Interviewer: What is the target, and where does the binder sit?

Designer: It is a bacterial methionine--tRNA ligase, possibly a single domain. The binder, a nanobody, is modelled against strands and loops bearing both charged and nonpolar side chains. Every structure and outcome here is predicted rather than measured.

Interviewer: The target sequence is: MKNNEEMLKKFPTMKSQGSAKNEANNVAQTAAAAPAETAKVDFSNVKVEPLFEEEVDFDTFSKSDFRAVKVKECVAVPKSKKLLQFTLDDGTGTDRTILSGIHSYYEPEELVGKTLIAITNLPPRKMMGIESCGMLLSAVNNLKDSEDEELHLLMVDNHIPAGAKLY

The starting nanobody is: QVQLQESGGGLVQAGGSLRLSCAASGSGFRIKVMGWYRQAPGKEREQVAGITSDGSTNYADSVKGRFTISRDNDTVYLQMNSLKPEDTAVYYCAARARDFWTGLETDYYWGQGTQVTVSS

Predicted starting complex, target first:
Amino acid sequence: MKNNEEMLKKFPTMKSQGSAKNEANNVAQTAAAAPAETAKVDFSNVKVEPLFEEEVDFDTFSKSDFRAVKVKECVAVPKSKKLLQFTLDDGTGTDRTILSGIHSYYEPEELVGKTLIAITNLPPRKMMGIESCGMLLSAVNNLKDSEDEELHLLMVDNHIPAGAKLY
Amino acid sequence: QVQLQESGGGLVQAGGSLRLSCAASGSGFRIKVMGWYRQAPGKEREQVAGITSDGSTNYADSVKGRFTISRDNDTVYLQMNSLKPEDTAVYYCAARARDFWTGLETDYYWGQGTQVTVSS
């Protein structure tokens, strides 16, 4: 599988722009709770992937089981810099384990108690000796001129219980 | 798994043109980078051209001005003009992708190769 890897050269990409100015002055952040709705996110450096696959019939789409799941526990996977292991309440009374390579974007403690969106009926997949049952959904910004990505988990507010079906 | 299928190779006289295609197939992935490599008999495999998902391109010096890489979704093309006998090689499609299940970038995938022969 890797026989020719050393011959495969990485295609150059430009560095991401942007230096951190204002890192925030931080300062004291005493807290100034910033008004959330006044902040606008600049997408000029984002490359949007082609948006649409070919049409799929509804019966096929309906076989995918998308559910709200609540994070009961989240830990980093030993010997992995990128994998997080989630213990999720999926509404069944039996905990569900999903692994996701998002540690670069989230620390475990900020995720506990969040309600995420999962596809729950994928075949199990073993990673690092742990069986992962499903996939957490994210949206990803691909940054222009860079290999960098910006990942955002899909979340719903706390008024939706674990196991709720998405329509 | 990503599977890559090349087509378009063949025999052509020097000065002629060929267009190679490579389609990526499979589920659970998003292709980030695609490219073409070639290997002539007795030589090491070398990069010919690459294209990122944002459309940025890169070419080997030996083909600049003669070859053009382009991409339409998960299909990459290599238009090869003004072909020379030195371009004779097996041309391989290569791709790197993001695995949707884990969010991790995959290892490189390779096609089986398509022969290009340029007669003098």

Numbering runs sequentially along each chain, without an antibody scheme. What about glycine in place of the binder's Val33, with methionine in place of Tyr108?

Designer: Val33 has no steady partner, while Tyr108 rests on target Leu8. Predicted binding is unchanged, so the starting design remains the current lead. The variant's placement is too uncertain to interpret.

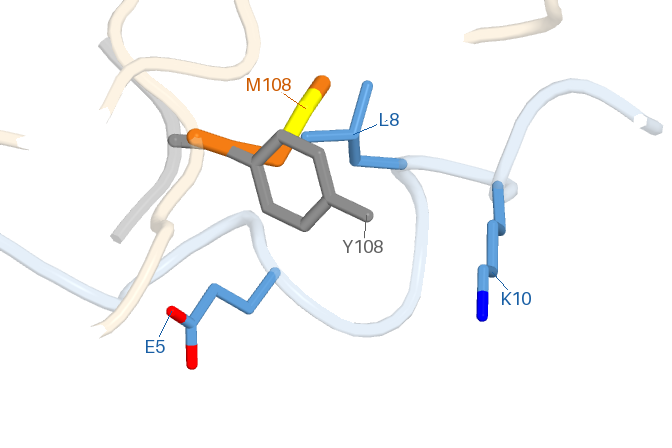
Methionine in place of Tyr108 near target Leu8, overlaid on the earlier pose, with the old side chain gray, the new orange and target residues blue. These views use one predicted model apiece and draw its polar contacts as dashes; a bond that most other predictions lack is treated as absent in the text.

Interviewer: And histidine in place of Asn58?

Designer: Asn58 makes no consistent target contact. The mutation is computed to be neutral, with no reliable position for the histidine.

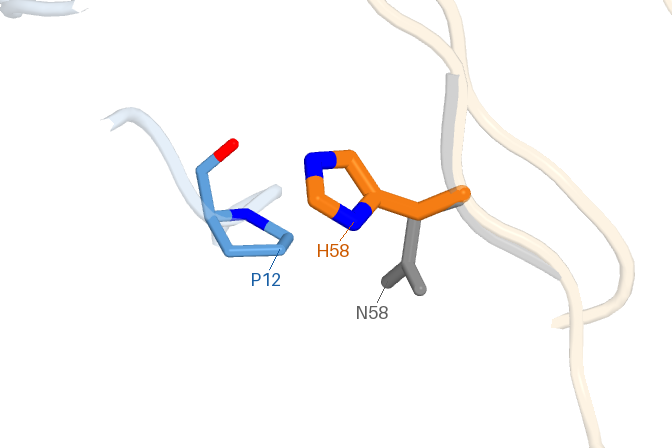
Histidine in place of Asn58 near target Pro12, overlaid on the earlier pose.

Interviewer: Lysine in place of Arg98, with tyrosine in place of Phe100?

Designer: In CDR3, Arg98 forms a salt bridge with target Glu149, and Phe100 grazes target Met135. Predicted binding stays level. Both swaps preserve chemical character, which may explain the tolerance, though the new contacts are unresolved.

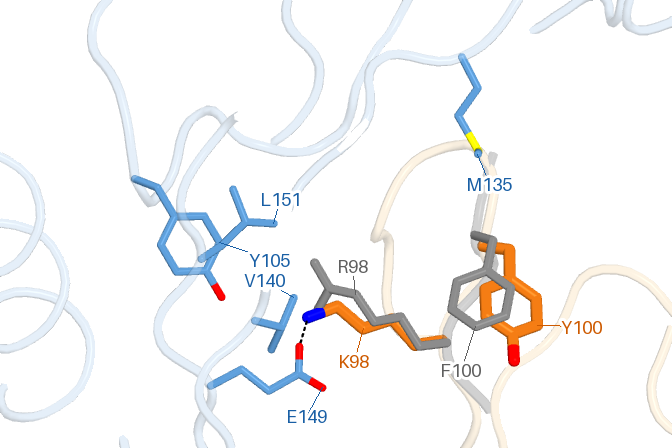
Lysine in place of Arg98 and tyrosine in place of Phe100, near target Met135 and Glu149.

Interviewer: Leucine in place of Gly35, with valine in place of Ser53?

Designer: Gly35 has no regular partner, and Ser53 brushes target Lys47. Affinity is expected to be similar, and no dependable pose emerges.

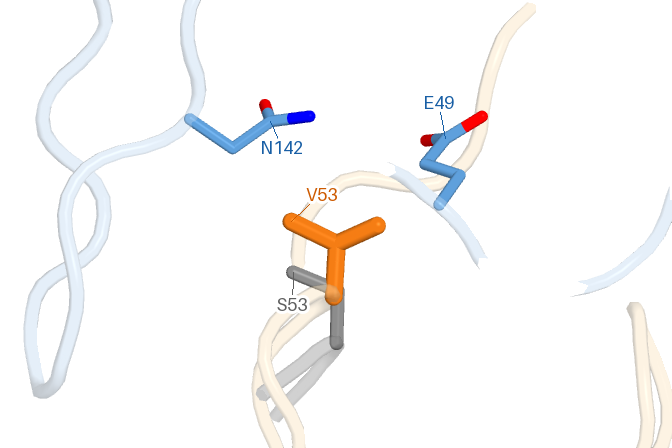
Valine in place of Ser53, near target Glu49 and Asn142.

Interviewer: Serine in place of Gly50, with histidine in place of Asp107?

Designer: Neither original residue steadily touches the target. The pair is computed to be neutral, its geometry uncertain.

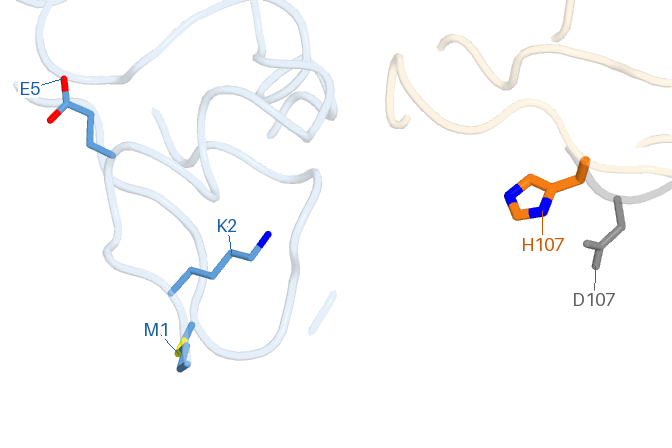
Histidine in place of Asp107, near target Met1, Lys2 and Glu5.

Interviewer: Glutamate in place of Arg98, with asparagine in place of Asp99?

Designer: Arg98 pairs with target Glu149, and Asp99 with target Arg125. Predicted binding is reduced. There is no trustworthy pose, but reversing one charge and removing the other plausibly costs both salt bridges.

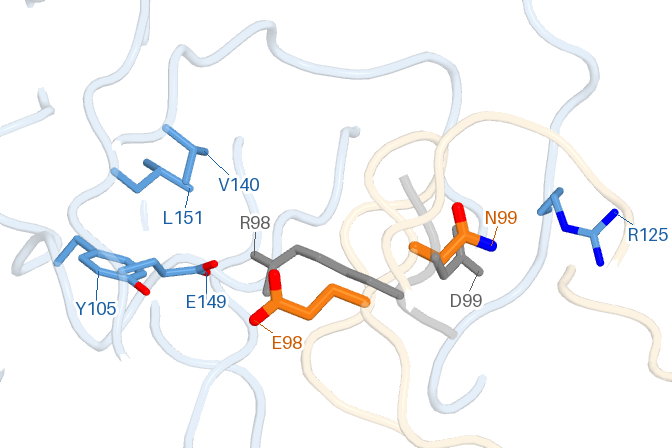
Glutamate in place of Arg98 and asparagine in place of Asp99, near target Arg125 and Glu149.

Interviewer: Leucine in place of Gly50?

Designer: This CDR2 glycine lacks a steady contact. Predicted binding is unchanged. Leucine reaches target Phe11, but the pose shifts and binder Tyr37 loses that same ring, suggesting an even trade.

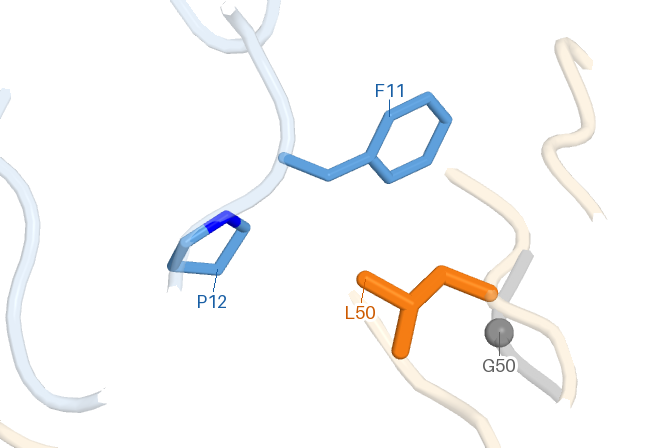
Leucine in place of Gly50, near target Phe11 and Pro12.

Interviewer: Glycine in place of Asp54?

Designer: Asp54, in CDR2, lies against target Lys47 and hydrogen-bonds to the backbone of target Asp145, close to its negative charge. The mutation is computed to be favorable, and this variant becomes the current lead. In a shifted pose, Gly54 makes backbone hydrogen bonds with target Asp145 and Ser146, while binder Arg98 gains a hydrogen bond to target Tyr105. Removing the repulsion probably lets the backbones meet.

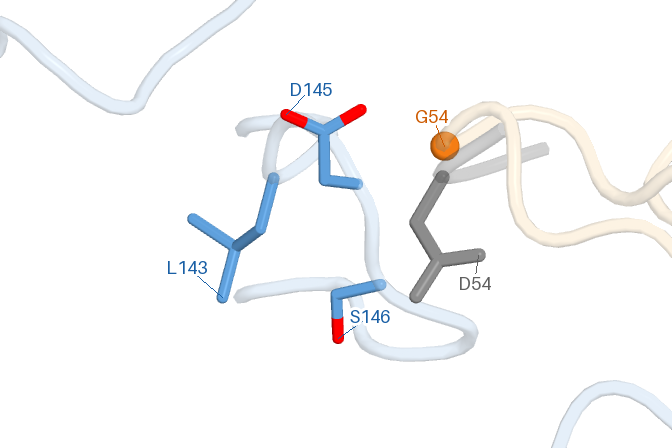
Glycine in place of Asp54 near target Asp145 and Ser146, with the old binder overlaid on the new pose.

Interviewer: Tryptophan in place of Lys32, with phenylalanine in place of Glu105?

Designer: Lys32, in CDR1, bridges to target Glu149 and leans on target Met14, which Glu105 skims. Predicted binding is sharply reduced. The variant cannot be placed reliably, but losing a salt bridge while adding bulky rings may be responsible.

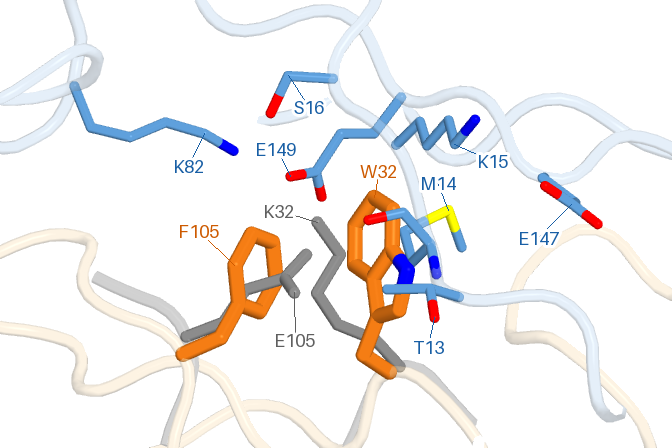
Tryptophan in place of Lys32 and phenylalanine in place of Glu105 near target Met14 and Glu149, overlaid on the earlier pose.

Interviewer: Lysine in place of Arg30?

Designer: Arg30, in CDR1, meets the target through salt bridges to Glu49 and Glu149, a hydrogen bond to Asn142 and packing against Val140. Expected affinity is about the same, so arginine stays. Lysine keeps the bridges and hydrogen bond despite a shifted pose, so either positive side chain seems adequate.

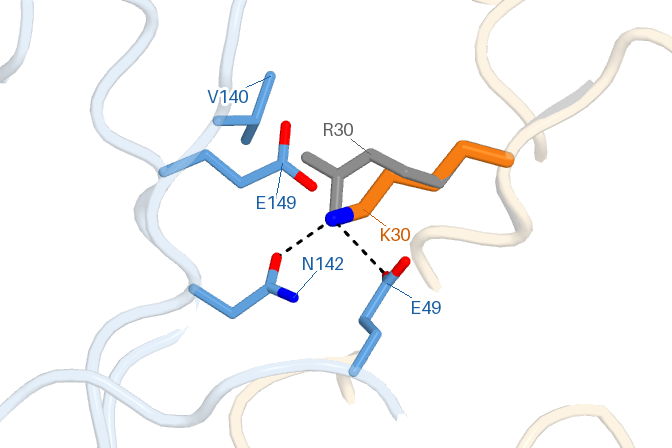
Lysine in place of Arg30, near target Glu49, Asn142 and Glu149.

Interviewer: Arginine in place of Phe100, with tryptophan in place of Thr102?

Designer: Phe100 only grazes target Met135. Thr102 sits against target Arg125 and Met127 and shares a backbone hydrogen bond with target Gly101. The pair is expected to enhance affinity, and both join the current lead. The pose shifts, and Trp102 keeps those contacts while adding target Leu99, Lys126 and Ser132. Arg100 remains peripheral. The broad indole probably covers more surface, although neither mutation is tested alone.

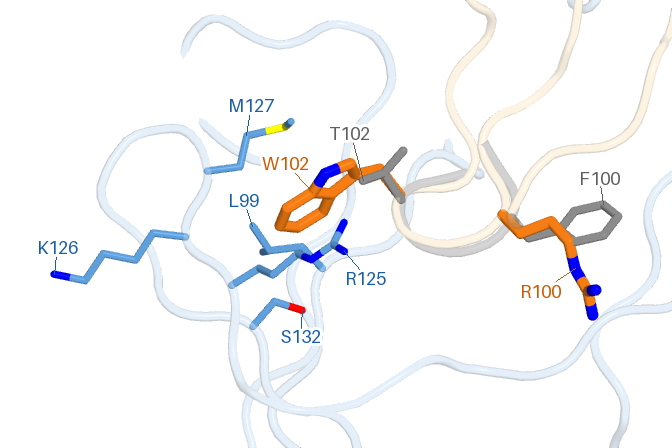
Tryptophan in place of Thr102 and arginine in place of Phe100, with target Leu99, Arg125 and Met127.

Interviewer: Tyrosine in place of Arg30, with valine in place of Trp101?

Designer: Arg30 now contacts target Val140, Asn142 and Glu149, while Trp101 lies against target Leu122 and Arg125. This is computed to be strongly unfavorable. Tyr30 keeps the Asn142 hydrogen bond but loses the salt bridge, and Val101 touches target Met135 instead of the tryptophan's partners. Lost charge and lost packing could both contribute.

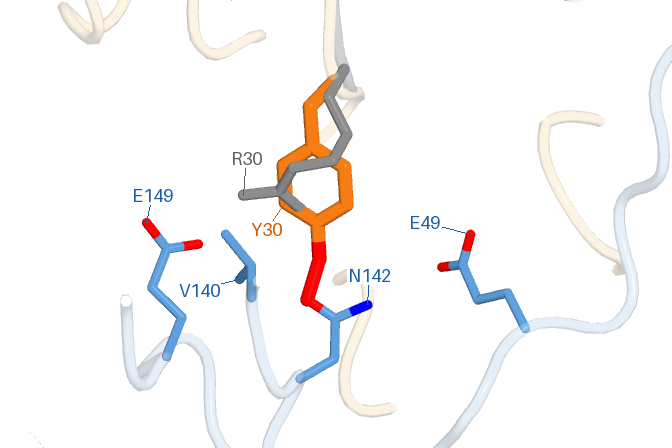
Tyrosine in place of Arg30, near target Asn142 and Glu149.

Interviewer: Lysine in place of Arg30, now with glutamine in place of Gly103?

Designer: Arg30 has those same partners, and Gly103 scarcely reaches target Gly101. Predicted binding is improved, and both mutations carry forward. Lys30 retains the arginine's partners, while Gln103 nestles against target Gly101, Ile102 and Leu151. Lysine alone is neutral in an earlier lead, so glutamine filling space is the likelier explanation, though unproven.

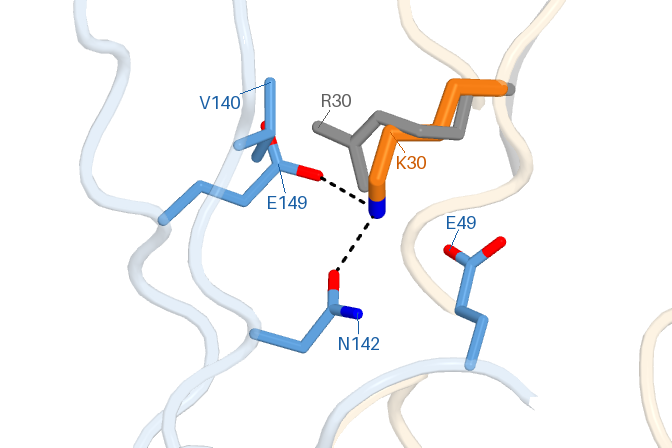
Lysine in place of Arg30, near target Val140, Asn142 and Glu149.

Interviewer: Lysine in place of Arg96, with phenylalanine in place of Gln103?

Designer: Arg96 brushes target Met14, and Gln103 has the packing just described. The pair is expected to reduce affinity. Lys96 has no steady partner. Phe103 reaches target Ile102, Tyr105, Val140 and Leu151, but the pose shifts and binder Ser53 loses its hydrogen bond to target Asn142. The ring may displace neighboring loops, though Lys96 could also matter.

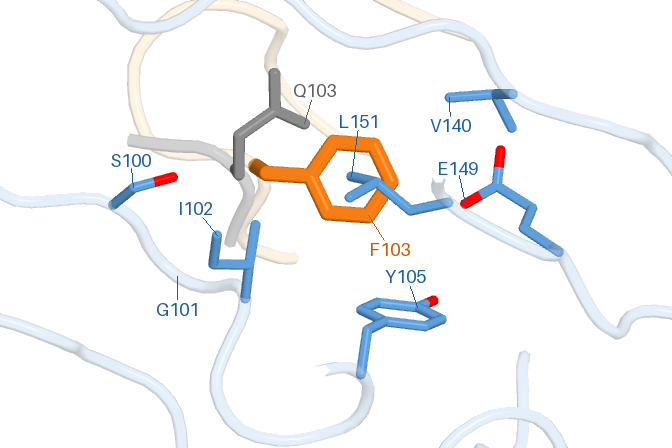
Phenylalanine in place of Gln103, near target Ile102, Tyr105, Val140 and Leu151.

Interviewer: Aspartate in place of Gly54?

Designer: Gly54 now lightly touches target Lys47 and Asn142 through Lys144. The reversal is computed to be unfavorable. Aspartate again sits near target Asp145, and binder Ser53 loses its bond to target Asn142, supporting charge repulsion as the cause.

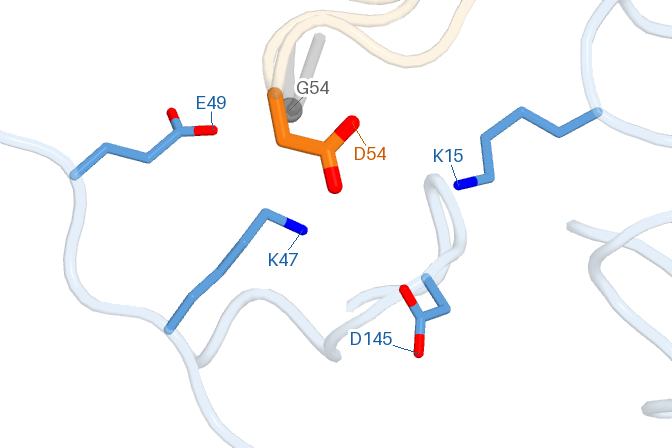
Aspartate in place of Gly54 near target Lys47 and Asp145, with the old binder overlaid on the new pose.

Interviewer: Leucine in place of Thr52, with lysine in place of Arg96?

Designer: Thr52 rests on target Glu147, and Arg96 skims target Met14. Predicted binding is reduced. Leu52 touches target Ser146 and Glu147, and Lys96 grazes the latter, but binder Ser53 loses target Asn142 and binder Lys30 loses target Val140. Leucine may crowd its neighbor, yet both variants carrying Lys96 show similar losses, so that mutation is also suspect.

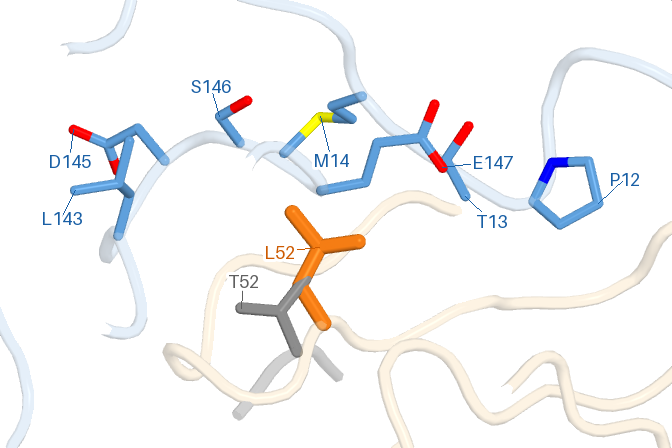
Leucine in place of Thr52, near target Ser146 and Glu147.

Interviewer: Which design comes out best overall?

Designer: The one carrying Lys30, Gly54, Arg100, Trp102 and Gln103. Its predicted binding is greatly improved over the start, with moderate confidence in the interface.

Its sequence is: QVQLQESGGGLVQAGGSLRLSCAASGSGFKIKVMGWYRQAPGKEREQVAGITSGGSTNYADSVKGRFTISRDNDTVYLQMNSLKPEDTAVYYCAARARDRWWQLETDYYWGQGTQVTVSS

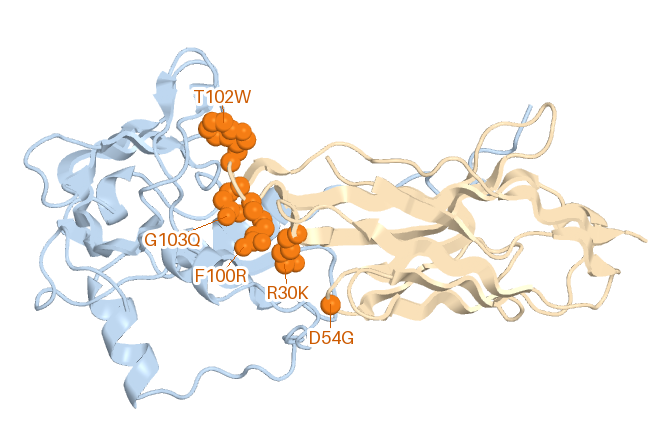
The final complex, with the target pale blue, the binder pale orange and side chains that differ from the start as orange spheres.

Interviewer: So what does this target want from a binder?

Designer: The predictions favor broad CDR3 packing: tryptophans at binder positions 101 and 102 around target Arg125, glutamine at 103 against target Ile102 and Leu151, and leucine at 104 against target Lys82 and Met127. They favor positive side chains at binder positions 30, 32 and 98 near target Glu149. In CDR2, they favor glycine at 54, with Ser53 bonded to target Asn142. Binder aromatics Tyr37, Tyr108 and Trp110 cover target Phe11, though their necessity is unproven.

They disfavor a negative charge beside target Asp145, and combinations that remove those positive charges or shrink binder Trp101. Extra bulk at binder position 52 or 103 also looks risky, though each appears only alongside lysine at 96.